# Nanobody variants against an ArsC family protein

A glutamine near the end of a helix marked the middle of this site on an ArsC family protein from Pseudomonadota, with small alanines on either side and a stretch of strand nearby. All structures and binding effects described here were predicted by computer, and none was measured at the bench.

Target sequence: MKGAFLLCFTASKHKEIAALITVYGIKNCDTIKKARNWLSDNDIEYRFHDFRADGLDAATIELWIAQAGWETVLNRRGTTWRKLDPSIQEATTSDNVAALLAEHPAMIKRPVLDNDGVITIGFKAEQYQTIFN

Starting nanobody: EVQLVESGGGLVQPGGSLTLSCAASGFTISTFNMAWYRQAPGKKRELVAGIESGGSARYMDSVKGRFTISRDNAKNSVYLQMNSLRAEDTAVYYCAALLIDVETGLPLAEYWGQGTLVTVSS

Modelled complex:
Amino acid sequence: MKGAFLLCFTASKHKEIAALITVYGIKNCDTIKKARNWLSDNDIEYRFHDFRADGLDAATIELWIAQAGWETVLNRRGTTWRKLDPSIQEATTSDNVAALLAEHPAMIKRPVLDNDGVITIGFKAEQYQTIFN
Amino acid sequence: EVQLVESGGGLVQPGGSLTLSCAASGFTISTFNMAWYRQAPGKKRELVAGIESGGSARYMDSVKGRFTISRDNAKNSVYLQMNSLRAEDTAVYYCAALLIDVETGLPLAEYWGQGTLVTVSS
């Protein structure tokens, strides 16, 4: 009797609180399209957040870095990074990278998947299958 | 068997302090990014603090200056020192371990503890 009340209130509530799923990125990126197609094909509801159209503040990037590490979040292989003044590239550290990424969101590895506060960077169908079943 | 076991939670008055501990077994934390999350009833889970494998620590704004995350790789443990506690810090606190491929950004391993309750009440 009391167990039924507790089950309805405690463990099931954590499962039933809707996980807010957000995919962050740049709308026309191939990897973003693949991630969004995978989520739709698997009937997973999500919100898309475009770095440029919807904005992105340094505080959000700091939380991503707190989980994934600053070197993991920073994309050094793209033209935006390569076109930066070499002195800025050399001076980039854990301390200043979030502000730099807020100014240049194209330097963020993408997609960024926020699944109820847990961040996954990049897309691989096998990884998404593990995350969502 | 991989485990993360949190301890140190309890009831504390506003302005008080607690130290949370997270002991890992079945894997070595040295290459993992470690973090503390919290979840209050009816609210979504939120990152409180993270510490990279290299030792760099970061905090959510509301806990900066009050909380300190640290790691002791030799003891395979992570800690959260919580000072100047407030009622809004009341939550279940979870330890998490994340191993990420730095080149691709994809998670290679993700482990969670069972949680420890912190209640801040007068």

Numbering is sequential along each chain and follows no antibody scheme. The glutamine, target Q67, was initially surrounded by binder N33, Y37, L47 and L98. The binder's CDR2 loop faced target E62 and S94, while CDR3 reached from target E71 across to K124 and Q127.

## R58H

The CDR2 swap R58H was predicted to be strongly beneficial, and this design became the running best. Arginine had formed a salt bridge with target E62, hydrogen-bonded to S94 and rested against I65 and A66. Histidine kept all these partners, trading the salt bridge for a hydrogen bond and close packing with E62. Binder N33, Y37 and L47 also gained packing. The compact polar ring may have let the whole face settle more snugly.

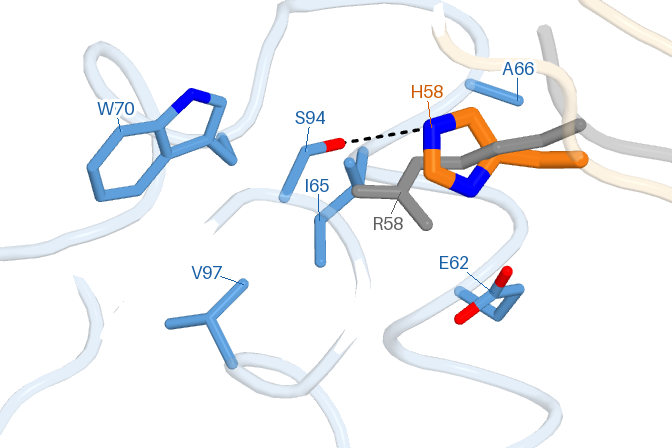
R58H among target E62, I65, A66 and S94, with the old side chain gray, the new one orange and target residues blue. These views use one predicted model apiece and draw its polar contacts as dashes; the text counts only contacts that most of the models share.

## H58F and L106K

Combining H58F with the CDR3 swap L106K was predicted to be severely deleterious. Binder H58 had hydrogen-bonded to target E62 and S94, and L106 had lain against target G122 and K124. The variant could not be placed reliably, leaving its contacts unknown. Phenylalanine cannot make histidine's hydrogen bonds, and lysine might repel target K124, so either swap could have been responsible.

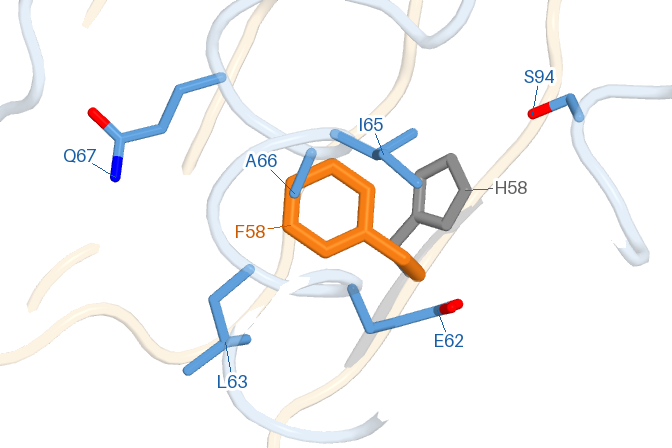
H58F laid onto the earlier design's pose, near target E62, I65, A66 and S94.

## V102P and L106S

The CDR3 pair V102P and L106S was predicted to be deleterious. Valine had packed against target E71 and made a backbone hydrogen bond to K109, whereas proline only grazed T72 and K109. Serine gave up leucine's packing against target G122 and K124. A backbone hydrogen bond between binder G105 and target I121 also disappeared, suggesting a loosened loop.

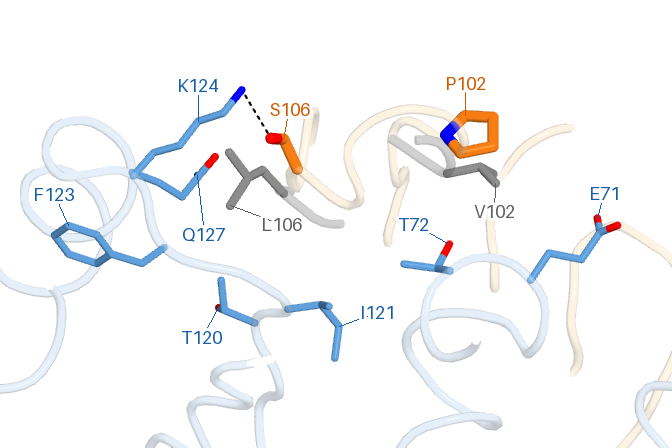
L106S and V102P with target E71, T72, K124 and Q127.

## E110D

For E110D in CDR3, the predicted effect was deleterious. Glutamate had only brushed target V118, and aspartate, with the same charge on a shorter side chain, found no lasting partner. That small difference hardly explained the result. The cost may have been indirect, since binder N33 and Y37 lost packing and G105 lost its bond to target I121.

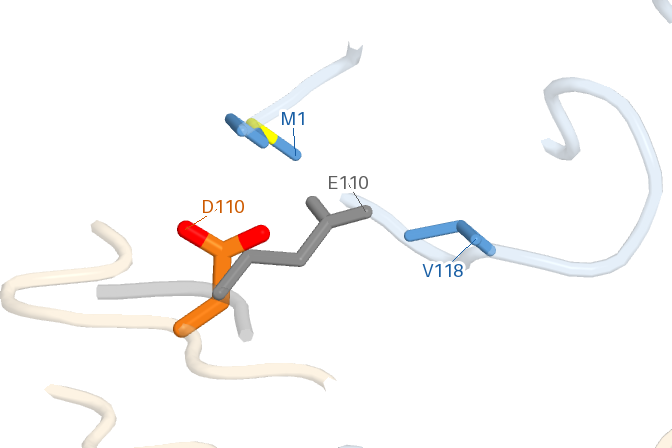
E110D with target M1 and V118.

## S56G and L98F

Together, S56G in CDR2 and L98F in CDR3 were predicted to be beneficial, and both joined R58H in the running best. Glycine, like serine, made only glancing contact near target S94. Phenylalanine took over leucine's packing against target Q67, perhaps offering the flat amide a broader surface.

Binder Y37 gained a hydrogen bond to the backbone of target G117, and binder E52 and H58 gained packing against target W70 and S94, respectively. Some contacts were lost, including the bond from binder G105 to target I121, which was evidently dispensable. Neither swap could be credited alone.

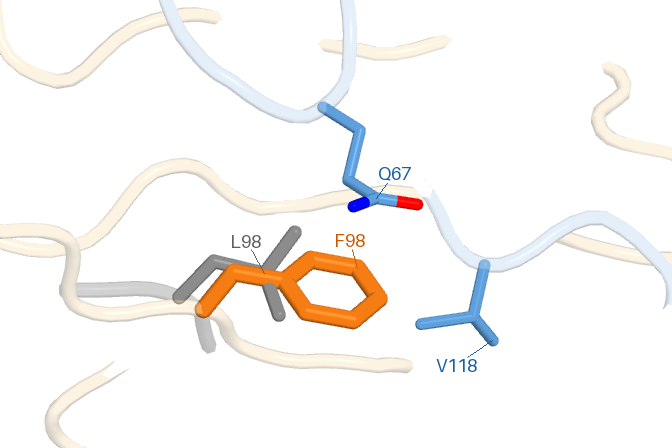
L98F beside target Q67 and V118.

## H58V and P107S

A strongly deleterious effect was predicted for H58V with the CDR3 swap P107S. Valine kept only target S94, losing histidine's hydrogen bond to E62 and its packing along the helix. Proline had rested on target Q127, while serine merely skimmed V118 to T120. The binder shifted, and its Y37 and R45 lost their bonds to the backbone of target G117 and D116. A short, nonpolar residue at 58 probably anchored CDR2 poorly, though the more flexible serine may have contributed.

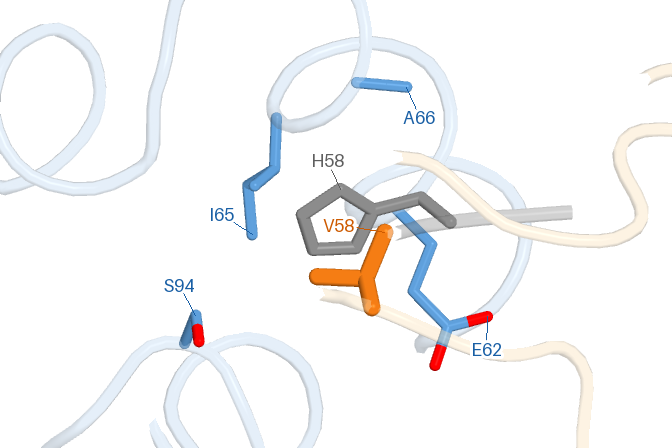
H58V with target E62, I65, A66 and S94.

## N33Y and T104F

The design carrying N33Y in CDR1 and T104F in CDR3 was predicted to be highly deleterious. Asparagine had hydrogen-bonded to the backbone of target Q67 and A68, while threonine had scarcely reached target I121. No dependable model of the new complex emerged. Tyrosine may have been too bulky so close to the target backbone, but its effect could not be separated from that of T104F.

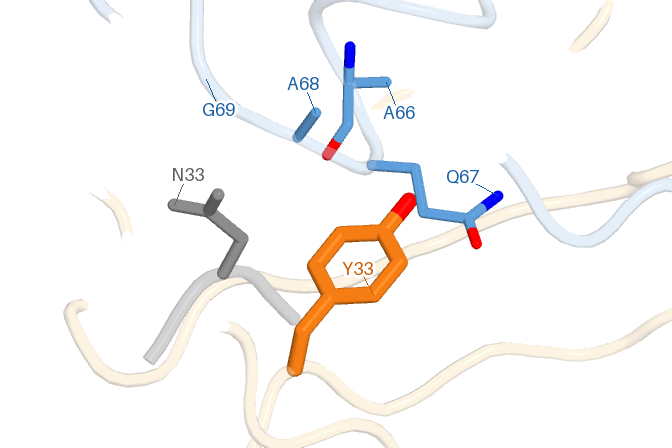
N33Y beside target A66, Q67, A68 and G69.

## G56H and H58F

Within CDR2, G56H plus H58F was predicted to be severely deleterious. Glycine had sat at the edge of target S94, with binder H58 bonded to target E62, and the variant's placement was too uncertain to read contacts from. Both designs containing H58F fared very poorly, consistent with a need for a polar ring, although each carried another swap.

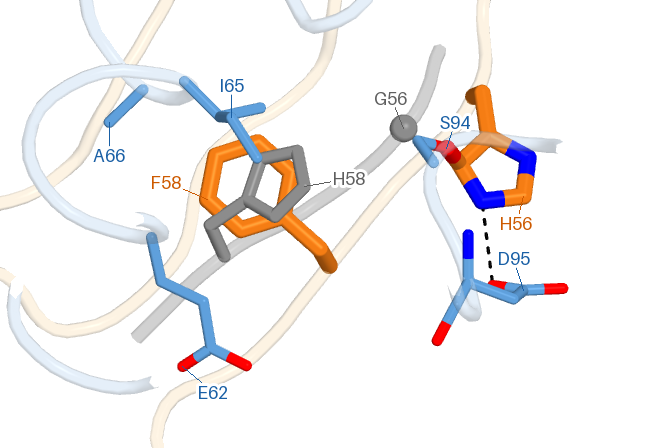
H58F and G56H with target E62, I65, A66, S94 and D95.

## F98P and V102S

Introducing F98P and V102S into CDR3 was predicted to be strongly deleterious. Proline still touched target Q67, as phenylalanine had, but serine lost both valine's packing against target E71 and its backbone bond to K109. Losing that foothold, restricting the base of the loop with proline, or both could have accounted for the decline.

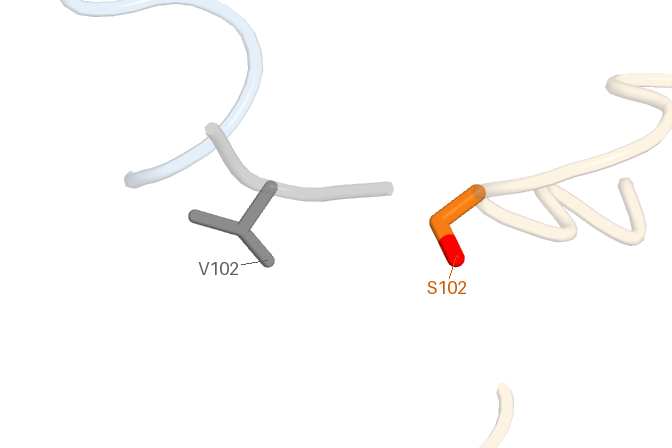
V102S with the old binder laid onto the new pose and no target residue close enough to draw.

## V102P and E110Q

Pairing V102P with E110Q gave a design in which the change was predicted to be deleterious. Proline again surrendered valine's hold on target E71 and K109, while glutamine, like glutamate, only brushed target V118. The binder moved, and its framework residues Y37 and R45 lost their hydrogen bonds to the target backbone.

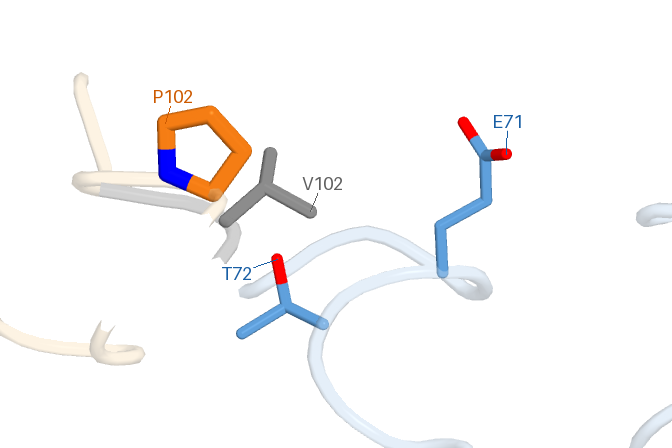
V102P near target E71 and T72.

## V102P

On its own, V102P was predicted to be deleterious. Packing against target E71 and the backbone bond to K109 gave way to faint contact with T72 and K109. This design isolated the swap, showing that it was costly without L106S or E110Q. Proline's ring restricts backbone geometry and probably kept this stretch from sitting as it had with valine.

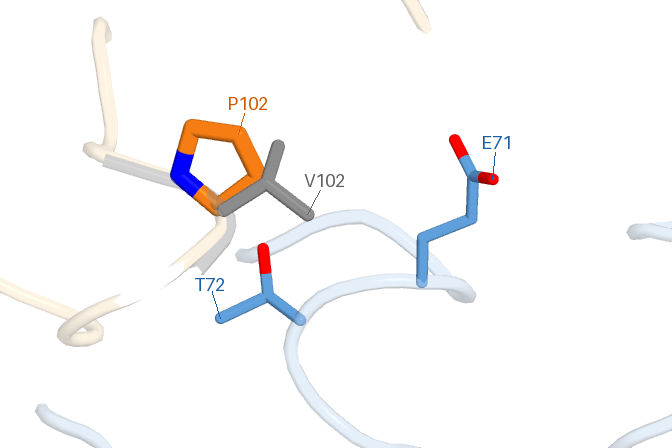
V102P alongside target E71 and T72.

## L106T and P107H

The adjacent CDR3 swaps L106T and P107H were predicted to be beneficial and were carried into the running best. Both old residues had leaned on target Q127. Threonine made only light contact there, but histidine hydrogen-bonded to the backbone of target I119. Binder E103 also formed a salt bridge with target R77, and binder R45 packed against target D116. An exposed strand backbone offers polar partners that proline's side chain cannot use, a plausible reason for the gain, though the swaps were not tested separately.

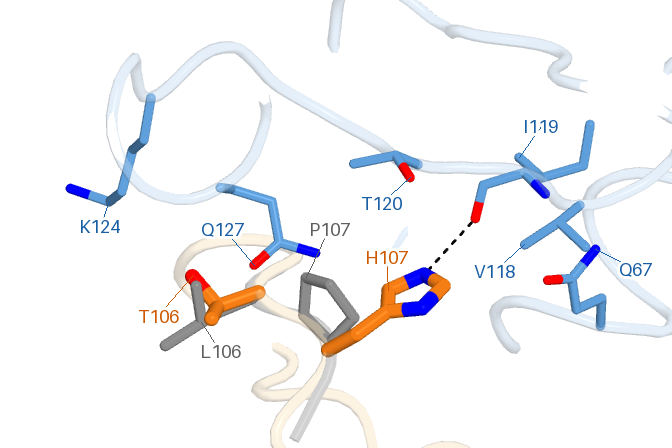
P107H and L106T with target Q67, I119, K124 and Q127.

## Y59H and H107Y

The prediction for Y59H in CDR2 with H107Y in CDR3 was deleterious. Position 59 lost its slight contact with target E62 and L63. Tyrosine at 107 kept the bond to target I119, added one to Q67 and packed against V118 and I119. Binder Y37, R45 and L47, however, all lost packing. Richer contacts at one position may have come at the framework's expense, or Y59H may have carried its own cost.

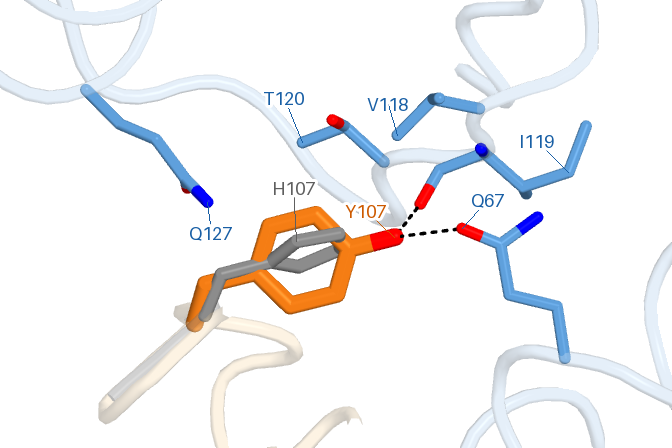
H107Y among target Q67, V118, I119 and T120.

## T106Q

T106Q was predicted to be neutral, so the running best kept threonine. The longer glutamine packed against target K124, which threonine had only grazed, while binder Y37 lost its hydrogen bond to target Q67. The gain and loss may have cancelled.

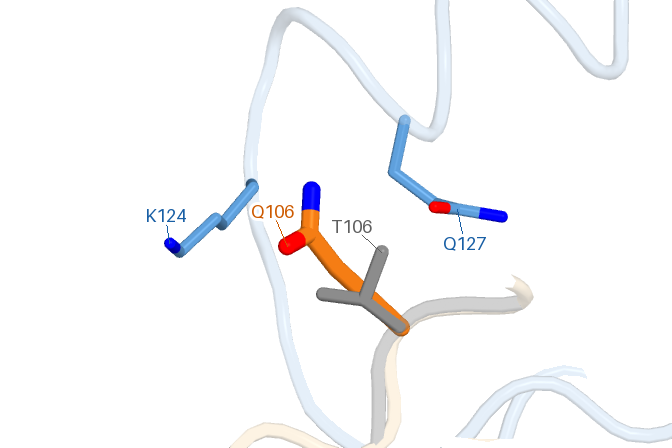
T106Q near target K124 and Q127.

## T104D

A neutral effect was predicted for T104D in CDR3, and it was not retained. Aspartate preserved threonine's packing against target K124 and added a salt bridge to it. Surface salt bridges often yield little because both charges must give up favorable contact with water, which may have applied here.

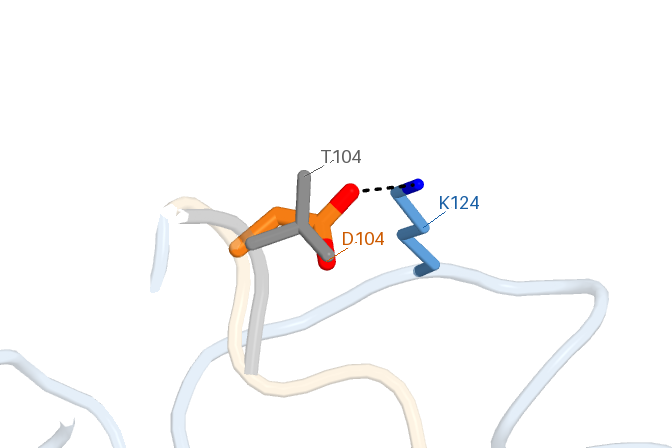
T104D beside target K124.

## A57G

In CDR2, A57G was predicted to be neutral and was left behind. Alanine and glycine each made marginal contact with target E62, suggesting that the methyl group did little at the interface.

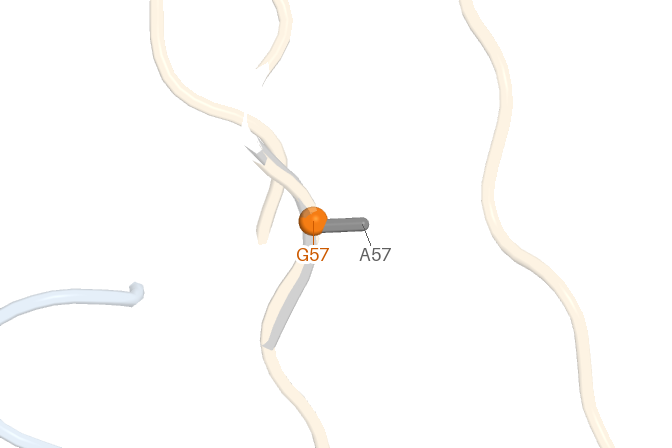
A57G, with no target residue near enough to draw.

## D101S

The CDR3 swap D101S was predicted to be neutral, leaving the running best unchanged. Both residues only skimmed target T72, so the negative charge appeared unnecessary for recognition.

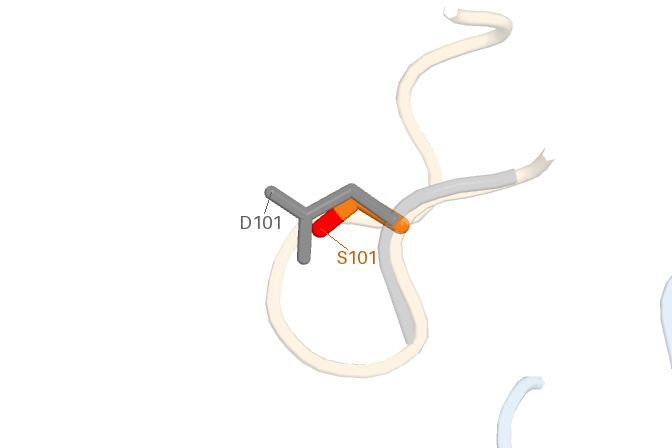
D101S, with no target residue within drawing distance.

## I51M and G56L

Making I51M and G56L together in CDR2 was predicted to be deleterious. Methionine, like isoleucine, hardly reached target A66. Leucine packed against target S94, which glycine had only brushed, but binder H58 lost its own packing there and Y37 lost its bond to target Q67. Leucine may have crowded the histidine, although an effect of methionine could not be excluded.

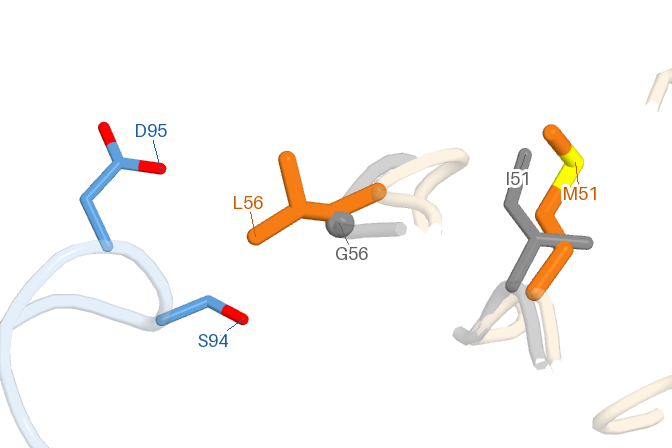
G56L and I51M with target S94 and D95.

## The resulting design and what the target favored

The best design overall carried S56G, R58H, L98F, L106T and P107H, a combination predicted to be strongly beneficial relative to the start. Its interface was modelled with confidence.

Final nanobody: EVQLVESGGGLVQPGGSLTLSCAASGFTISTFNMAWYRQAPGKKRELVAGIESGGGAHYMDSVKGRFTISRDNAKNSVYLQMNSLRAEDTAVYYCAAFLIDVETGTHLAEYWGQGTLVTVSS

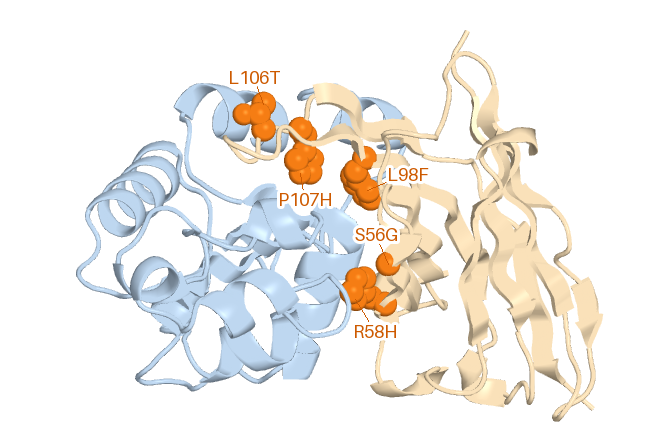
The whole final complex, with the target pale blue, the binder pale orange and side chains that differ from the start as orange spheres.

The predictions favored a binder that enclosed target Q67, with a small polar N33 bonding to its backbone, Y37 hydrogen-bonding to it and an aromatic F98 packed alongside. The clearest individual preference was for histidine at 58, compact enough to fit against target I65 and A66 and polar enough to bond to E62. In CDR3, they favored valine at 102 against target E71 and K109 and, on evidence from paired swaps, histidine at 107 facing the backbone of target I119. Binder R45 and E103 supplied complementary charges for target D116 and R77, though neither was varied.

Binder positions 57, 101, 104 and 106 each tolerated a single swap without predicted gain. The predictions argued directly against proline at 102 and aspartate at 110. With less certainty, because those swaps came in pairs, they disfavored bulky residues at 33 and 56, nonpolar residues at 58, proline at 98 and serine at 102. Added local contacts were not enough by themselves, and the favored designs kept both the CDR2 anchor and the framework seated against the target.